Q: The target is small ribosomal subunit protein bS16.

Target sequence: MPVRIRLQRAGRRNRPFYRVVVADSRSPRDGKYIEKIGYYDPIPDPAVIVIDEEKALKWLLIGAEPTDTVRSLLRKVGVWAKFAAIRDAREAERKRRKRQKKLAKAQAQQGGTVEAEQTAQPASDQTVQNTVQENQ

Starting minibinder sequence: DEILKKYIKELKEAEDEDELEFGYFYALAKFLQKYKKGNLSLEELIRYTKEIKKEFKRIREERKQ

Co-folded model of the target and the binder:
């Protein structure tokens, strides 16, 4: 699902700025968008960057892909670091559960086989005779 | 209070909710910038922030029909 977070031109000719918006990648840059999550004005020094952190994190966690420019803005305001921490923690938890699930499966197979007396050792993890066989 | 009056005027000139909201956050960013550069005291930063927020809310409420 190609949902992007990108800049949309906004304001008046003598007061331009950008909206930071979530939009379907097929939509025109300045067309319809799903949700506005902030504002950006690159002209002043320093630039004005306003990001609704809660909305931005919501969409990033759903899988919206920011443009390179928006990713830079998210880094500057600290939202990308928070997103990355949440994503990494979720990945670590998924890996931990996957390992625990494999261990529990191996233990159940060891306890359920009669022929395991020769292979009750580590090989009982490899004596999976059930159809509950999966690749990692 | 010249800078504060400038940004209050810009809020009043906003034509829709997006311009109003942008103008408010723009003003906050500029006040903070001046404070960090030593061109605004902490007391002025606090006061300007309160006053611009008050004006932003007042205008938003007036436009709520």
């Amino acid at each position: 699902m190609p949902v992007r977070i990108r800049l949309q031109r906004a304001g008046r000719r003598n007061r331009p700025f950008y909206r930071v918006v979530v939009a379907d990648s097929r939509s025109p840059r300045d067309g319809k968008y799903i949700e506005k999550i902030g504002y950006y004005d690159p002209i002043p020094d320093p630039a004005v960057i306003v990001i609704d952190e809660e909305k931005a994190l919501k969409w990033l966690l759903i899988g919206a892909e920011p443009t390179d420019t928006v990713r830079s803005l998210l880094r500057k305001v600290g939202v990308w670091a928070k997103f990355a921490a949440i994503r990494d923690a979720r990945e670590a938890e998924r890996k931990r559960r996957k390992r625990q699930k494999k261990l529990a499966k191996a233990q159940a197979q060891q306890g359920g086989t009669v022929e395991a007396e020769q292979t009750a050792q580590p090989a009982s993890d490899q004596t999976v005779q059930n159809t509950v066989q999966e690749n990692q | 209070d010249e800078i504060l009056k400038k940004y209050i005027k810009e809020l009043k000139e906003a034509e829709d909710e997006d311009e109003l909201e942008f103008g408010y956050f723009y003003a906050l960013a500029k006040f903070l910038q001046k404070y960090k550069k030593g061109n605004l005291s902490l007391e002025e930063l606090i006061r300007y922030t309160k006053e611009i927020k008050k004006e932003f809310k007042r205008i938003r409420e007036e436009r709520k029909q």

A: All structures here are computed, so every effect on binding is a prediction rather than a measurement.

Q: Is the binder variant with E21->D, Y26->H and K37->Q predicted to bind less well than the starting design?

A: Yes, less well. All three sit in the binder's second helix. E21 forms a salt bridge with target K36 and both hydrogen-bonds to and rests against target Y39. Binder Y26 lies against target R15, P44 and V48, while K37 has no steady partner. The variant has no reliable bound structure. Aspartate's shorter reach or histidine's smaller, more polar ring could be responsible, but their effects cannot be separated.

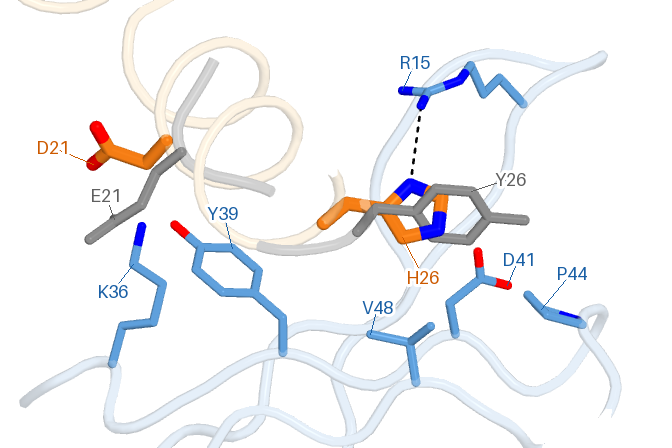
Y26->H and E21->D near target R15, K36, Y39, P44 and V48, with old side chains gray, new ones orange and target residues blue. Only one of the repeated predictions is pictured each time, with dashes for its possible hydrogen bonds; the text goes by what most predictions agree on, which may be fewer bonds.

Q: In what direction, if any, would F22->W with Y26->E move predicted binding?

A: Downward. Binder F22, also in the second helix, nestles against target F17, Y39 and D41. Tryptophan may be too bulky there, and glutamate at 26 puts a charge where a ring met the target's nonpolar P44 and V48. Both ideas are inferences, since the variant's placement is uncertain.

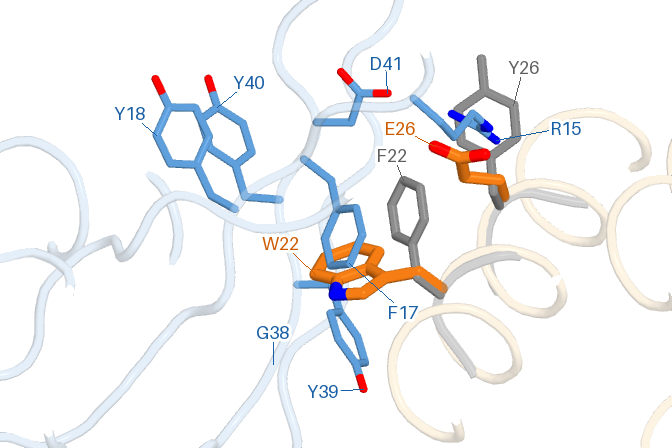
F22->W and Y26->E, laid onto the earlier design's pose, near target R15, F17, Y39 and D41.

Q: After E19->K, is the binder expected to bind more or less avidly?

A: Less avidly, it seems. Binder E19, early in the second helix, lies against R12 in a target loop and forms a salt bridge with it. No dependable pose emerges with lysine, which plausibly turns that attraction into repulsion between two positive charges.

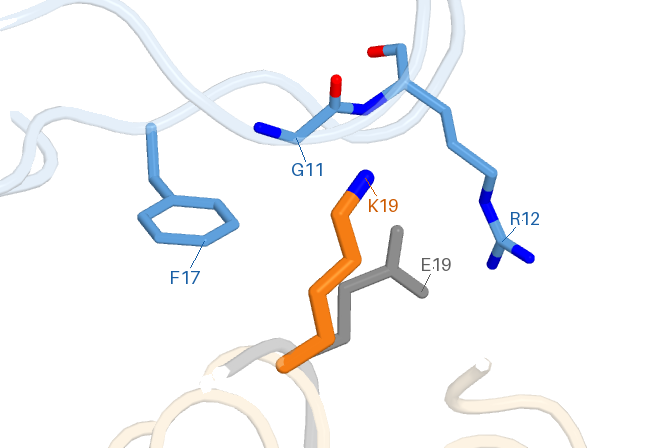
E19->K, laid onto the earlier design's pose, near target G11, R12 and F17.

Q: How does D18->E with L42->K stack up against the starting design on predicted binding?

A: Ahead of it, making this the best design so far. Binder D18, in the second helix, touches target R19, forms salt bridges with R19 and K36, and hydrogen-bonds to Y39. Glutamate keeps the R19 contact and both bridges, and trades the hydrogen bond for packing against target F17 and Y39. Its extra methylene may help it reach across these strands. Position 42, in the binder's third helix, has no steady contact before or after, though a contribution cannot be excluded.

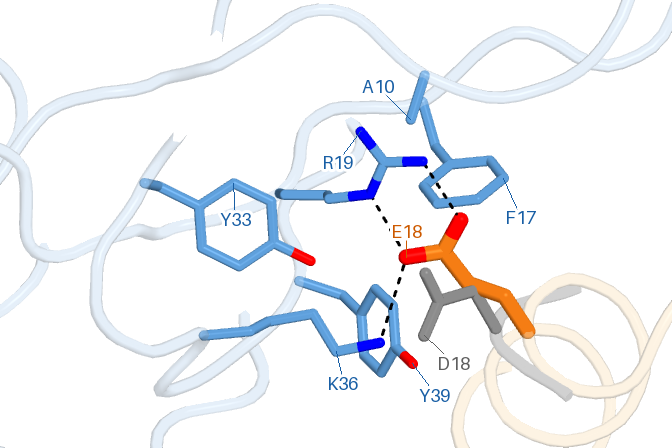
D18->E near target F17, R19, K36 and Y39.

Q: On that new background, are E21->I and Y26->R predicted to strengthen or weaken binding?

A: To weaken it greatly. Isoleucine cannot reproduce E21's salt bridge to target K36 or its hydrogen bond to Y39. Binder Y26, here resting on target D41, P44 and V48, gives way to a flexible, charged chain. Either change could hurt, and the new contacts are unresolved.

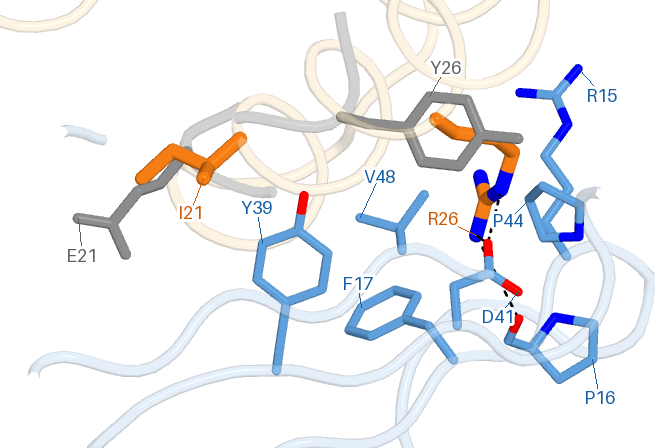
Y26->R and E21->I near target R15, Y39, D41, P44 and V48.

Q: Quick check on E13->W with E15->V: predicted gain, loss, or wash?

A: A large loss. E13, in the binder's first helix, only grazes target R12, but E15, in the following loop, lies against that arginine and pairs with its charge. Losing this salt bridge is a plausible cause, although the bulky tryptophan may also matter. The variant cannot be placed with confidence.

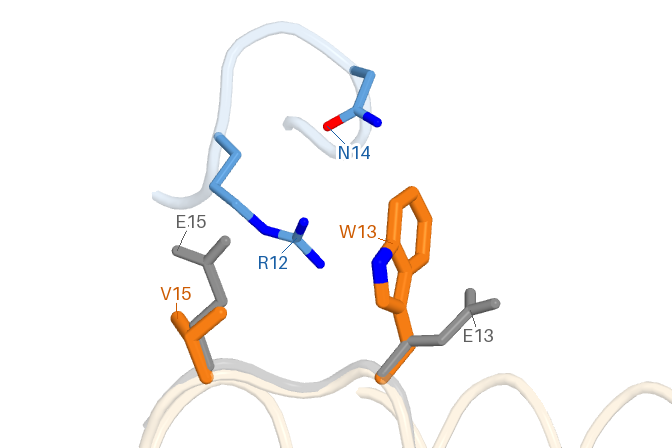
E13->W and E15->V, laid onto the earlier design's pose, near target R12 and N14.

Q: Is the variant with E15->K, E18->R and E21->F modelled to bind less well than the best design so far?

A: Yes, far less well, with no clear binding arrangement. The original glutamates all form salt bridges: E15 with target R12, E18 with target R19 and K36, and E21 with target K36. Reversing two charges and removing the third probably spoils the match to this positively charged surface.

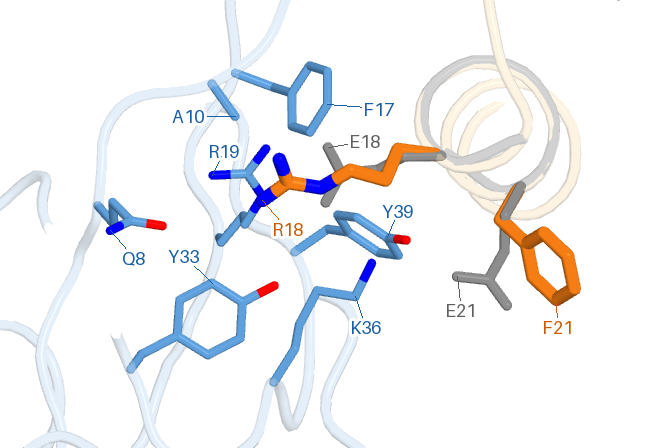
E18->R and E21->F, laid onto the earlier design's pose, near target F17, R19, K36 and Y39.

Q: Which way, if any, would E21->V alone move predicted binding?

A: Sharply downward. Valine is short and nonpolar, so it can neither pair with target K36 nor hydrogen-bond to target Y39, and it suits a helix less well than glutamate. Its contacts are uncertain, but this single mutation points to E21 as important in its own right.

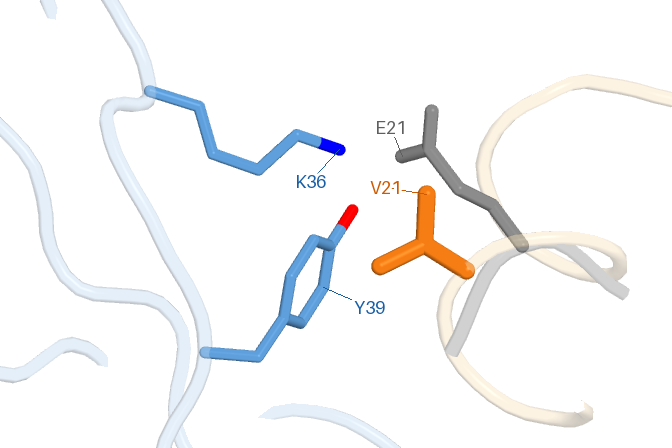
E21->V near target K36 and Y39.

Q: After A14->V and F25->M, is modelled binding more or less avid?

A: Much less avid, it seems. A14, in the binder's loop, has no steady target contact, while F25, in the second helix, leans on target V50. Branched valine might disturb the loop, or flexible methionine might fit V50 less snugly. Without a trustworthy pose, the cause stays open.

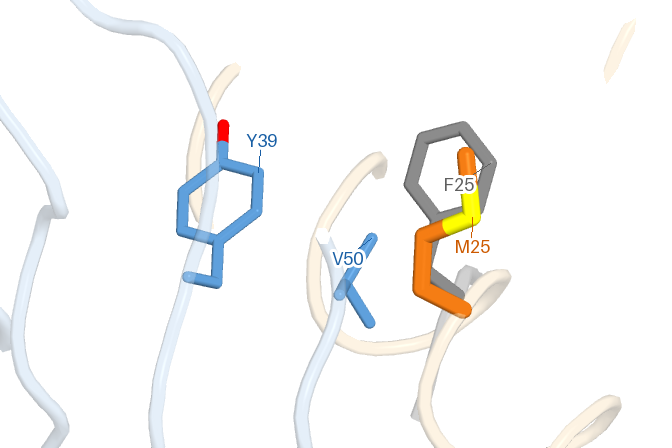
F25->M near target Y39 and V50.

Q: How does E18->D with K34->N compare with the best design so far on predicted binding?

A: It falls behind. Aspartate retains the salt bridges to target R19 and K36 but loses the packing against F17 and Y39, although binder F25 now touches target Y39. Binder position 34, in the second helix, makes no steady contact either way. Together with the earlier D18->E variant, this suggests that length matters as well as charge, though both comparisons include another mutation.

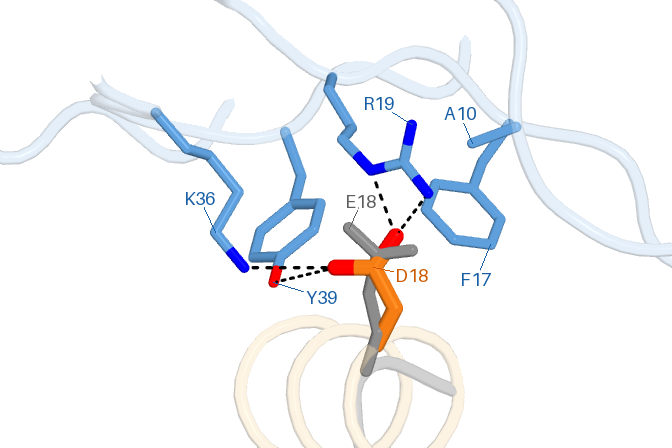
E18->D near target F17, R19, K36 and Y39.

Q: Is E18->D with F22->Y predicted to strengthen or weaken binding?

A: To weaken it greatly, leaving no well-defined complex. Besides shortening E18, this adds a hydroxyl to binder F22, whose ring sits among target R15, F17, Y39 and D41. The drop is larger than with E18->D and K34->N, hinting that the hydroxyl is poorly accommodated.

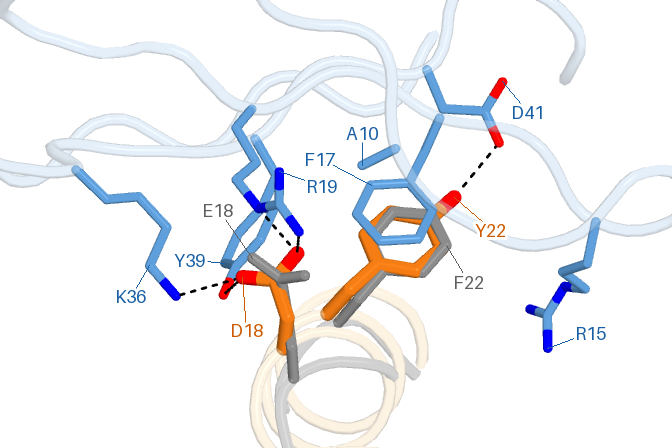
E18->D and F22->Y near target R15, F17, R19, K36, Y39 and D41.

Q: Quick check on A29->V: computed gain, loss, or wash?

A: A large gain, and it is carried forward. Binder A29, in the second helix, touches V48 on a target strand. Valine keeps that contact and offers more nonpolar surface, probably filling the space better. Neighboring binder K30 also gains a hydrogen bond to the backbone of target P46.

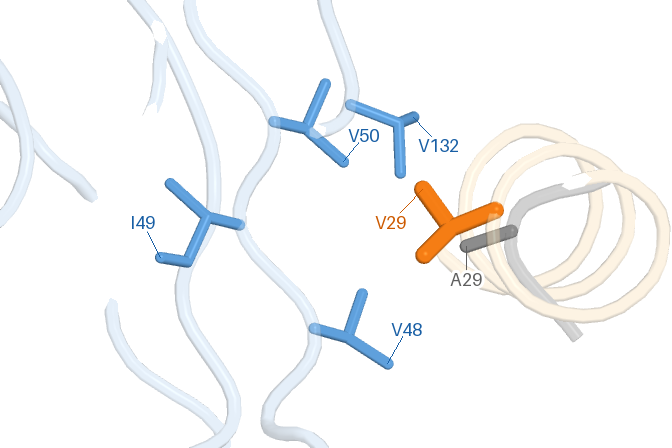
A29->V near target V48, I49 and V50.

Q: Is the variant with K12->R and G23->F predicted to bind less well than the best design so far?

A: No, better, and both mutations are kept. Binder G23, in the second helix, has no steady contact, whereas phenylalanine reaches target R15. Aromatic rings can lie favorably against arginine, and replacing glycine may also steady the helix. Binder position 12, in the first helix, makes no lasting contact with either side chain, so its share is unknown.

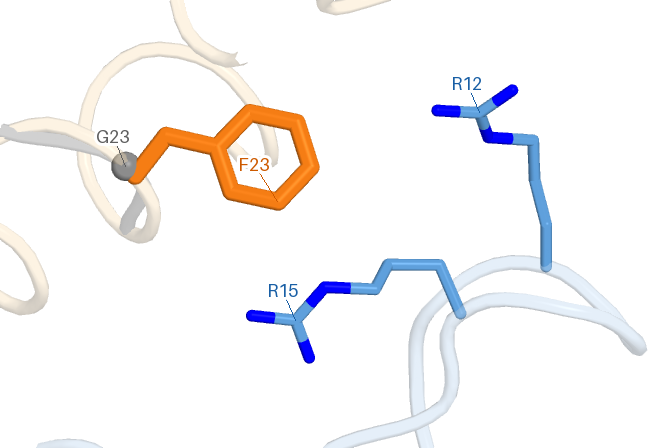
G23->F near target R12 and R15.

Q: In what direction, if any, would E13->D with F23->L move computed binding?

A: It stays about level, so neither is kept. Binder D13 makes a backbone hydrogen bond with target R12, which E13 only brushes. Meanwhile, binder L23 scarcely reaches target R15, against which F23 packs. A small gain and a small loss may be cancelling.

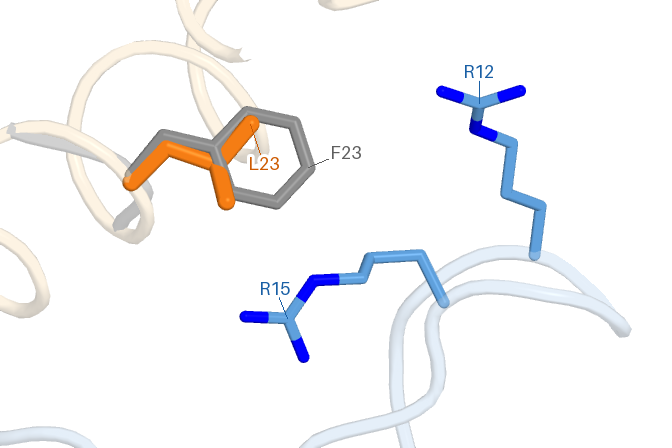
F23->L near target R12 and R15.

Q: After F25->L, Y26->F and L32->K, is the binder expected to bind more or less avidly?

A: More avidly, it seems, and all three second-helix mutations are kept. Binder L25 touches target Y39 as well as V50, where F25 meets only V50. F26 preserves the contacts with target D41, P44 and V48, so tyrosine's hydroxyl looks dispensable. Binder position 32 has no steady partner before or after. Better nonpolar packing is a reasonable explanation, but no single mutation can take the credit.

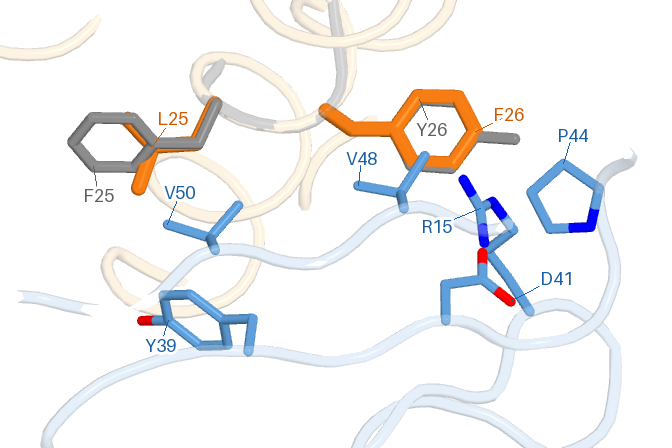
Y26->F and F25->L near target Y39, D41, P44, V48 and V50.

Q: How does E21->N with L25->Q stack up against the best design so far on predicted binding?

A: Far behind it, with no settled pose. Asparagine lacks the charge that pairs E21 with target K36 and has less reach toward target Y39. Glutamine puts a polar amide where leucine covers target Y39 and V50. Charge pairing and packing may both suffer.

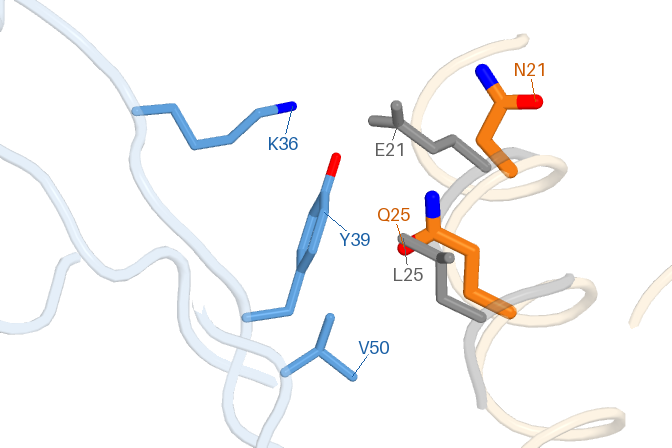
L25->Q and E21->N near target K36, Y39 and V50.

Q: Are E18->W, E19->V and K30->V together predicted to strengthen or weaken binding?

A: To weaken it greatly. The replacements cannot form E18's salt bridges to target R19 and K36, or E19's to target R12. Binder K30's hydrogen bond to the target P46 backbone and its contact with target V48 are also at risk. The new contacts are unclear, but lost charge pairing is a likely contributor.

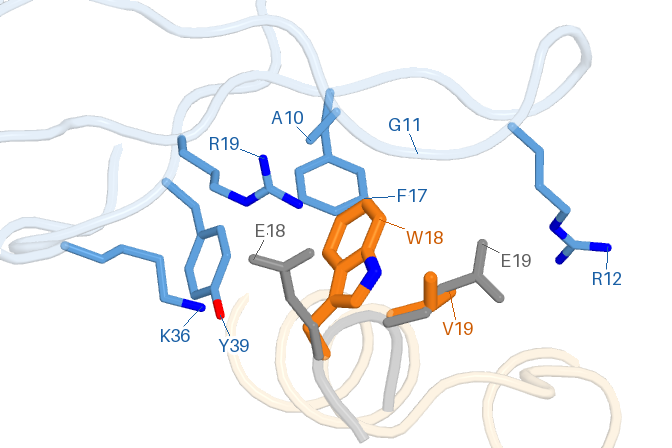
E18->W and E19->V, laid onto the earlier design's pose, near target R12, F17, R19, K36 and Y39.

Q: Which design comes out best overall?

A: The one carrying K12->R, D18->E, G23->F, F25->L, Y26->F, A29->V, L32->K and L42->K. It is predicted to bind far better than the starting design, and its interface is modelled with confidence.

Its sequence is: DEILKKYIKELREAEDEEELEFFYLFALVKFKQKYKKGNLSKEELIRYTKEIKKEFKRIREERKQ

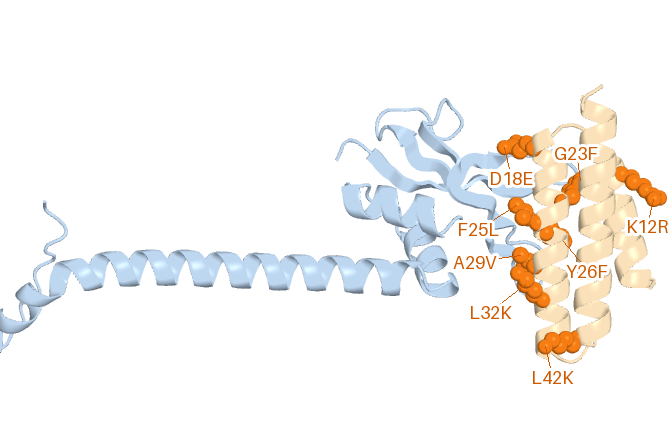
The whole final complex, with the target pale blue, the binder pale orange and side chains that differ from the start as orange spheres.

Q: What does this target want from a binder?

A: The predictions favor an acidic patch followed by a nonpolar face, mostly on the binder's second helix. Glutamates at 15 and 19 pair with target R12, E18 with target R19 and K36, and E21 with target K36 while hydrogen-bonding to Y39. Single mutations support E19 and E21 most directly. Binder E10 also pairs with target R15, though no variant tests it.

On the nonpolar face, the favored design places F22 against target R15, F17, Y39 and D41, F23 against target R15, L25 against target Y39 and V50, and F26 against target D41, P44 and V48. Valine at 29, facing target V48, gives the clearest individual gain. Beyond it, binder K30 and Q33 hydrogen-bond to the target's loop backbone at P46 and A47, respectively.

The predictions argue against neutralizing or reversing the acidic patch. With less certainty, because these mutations come in combinations, they also disfavor shortening E18, enlarging F22, using methionine or glutamine at 25, and putting histidine or a charged side chain at 26.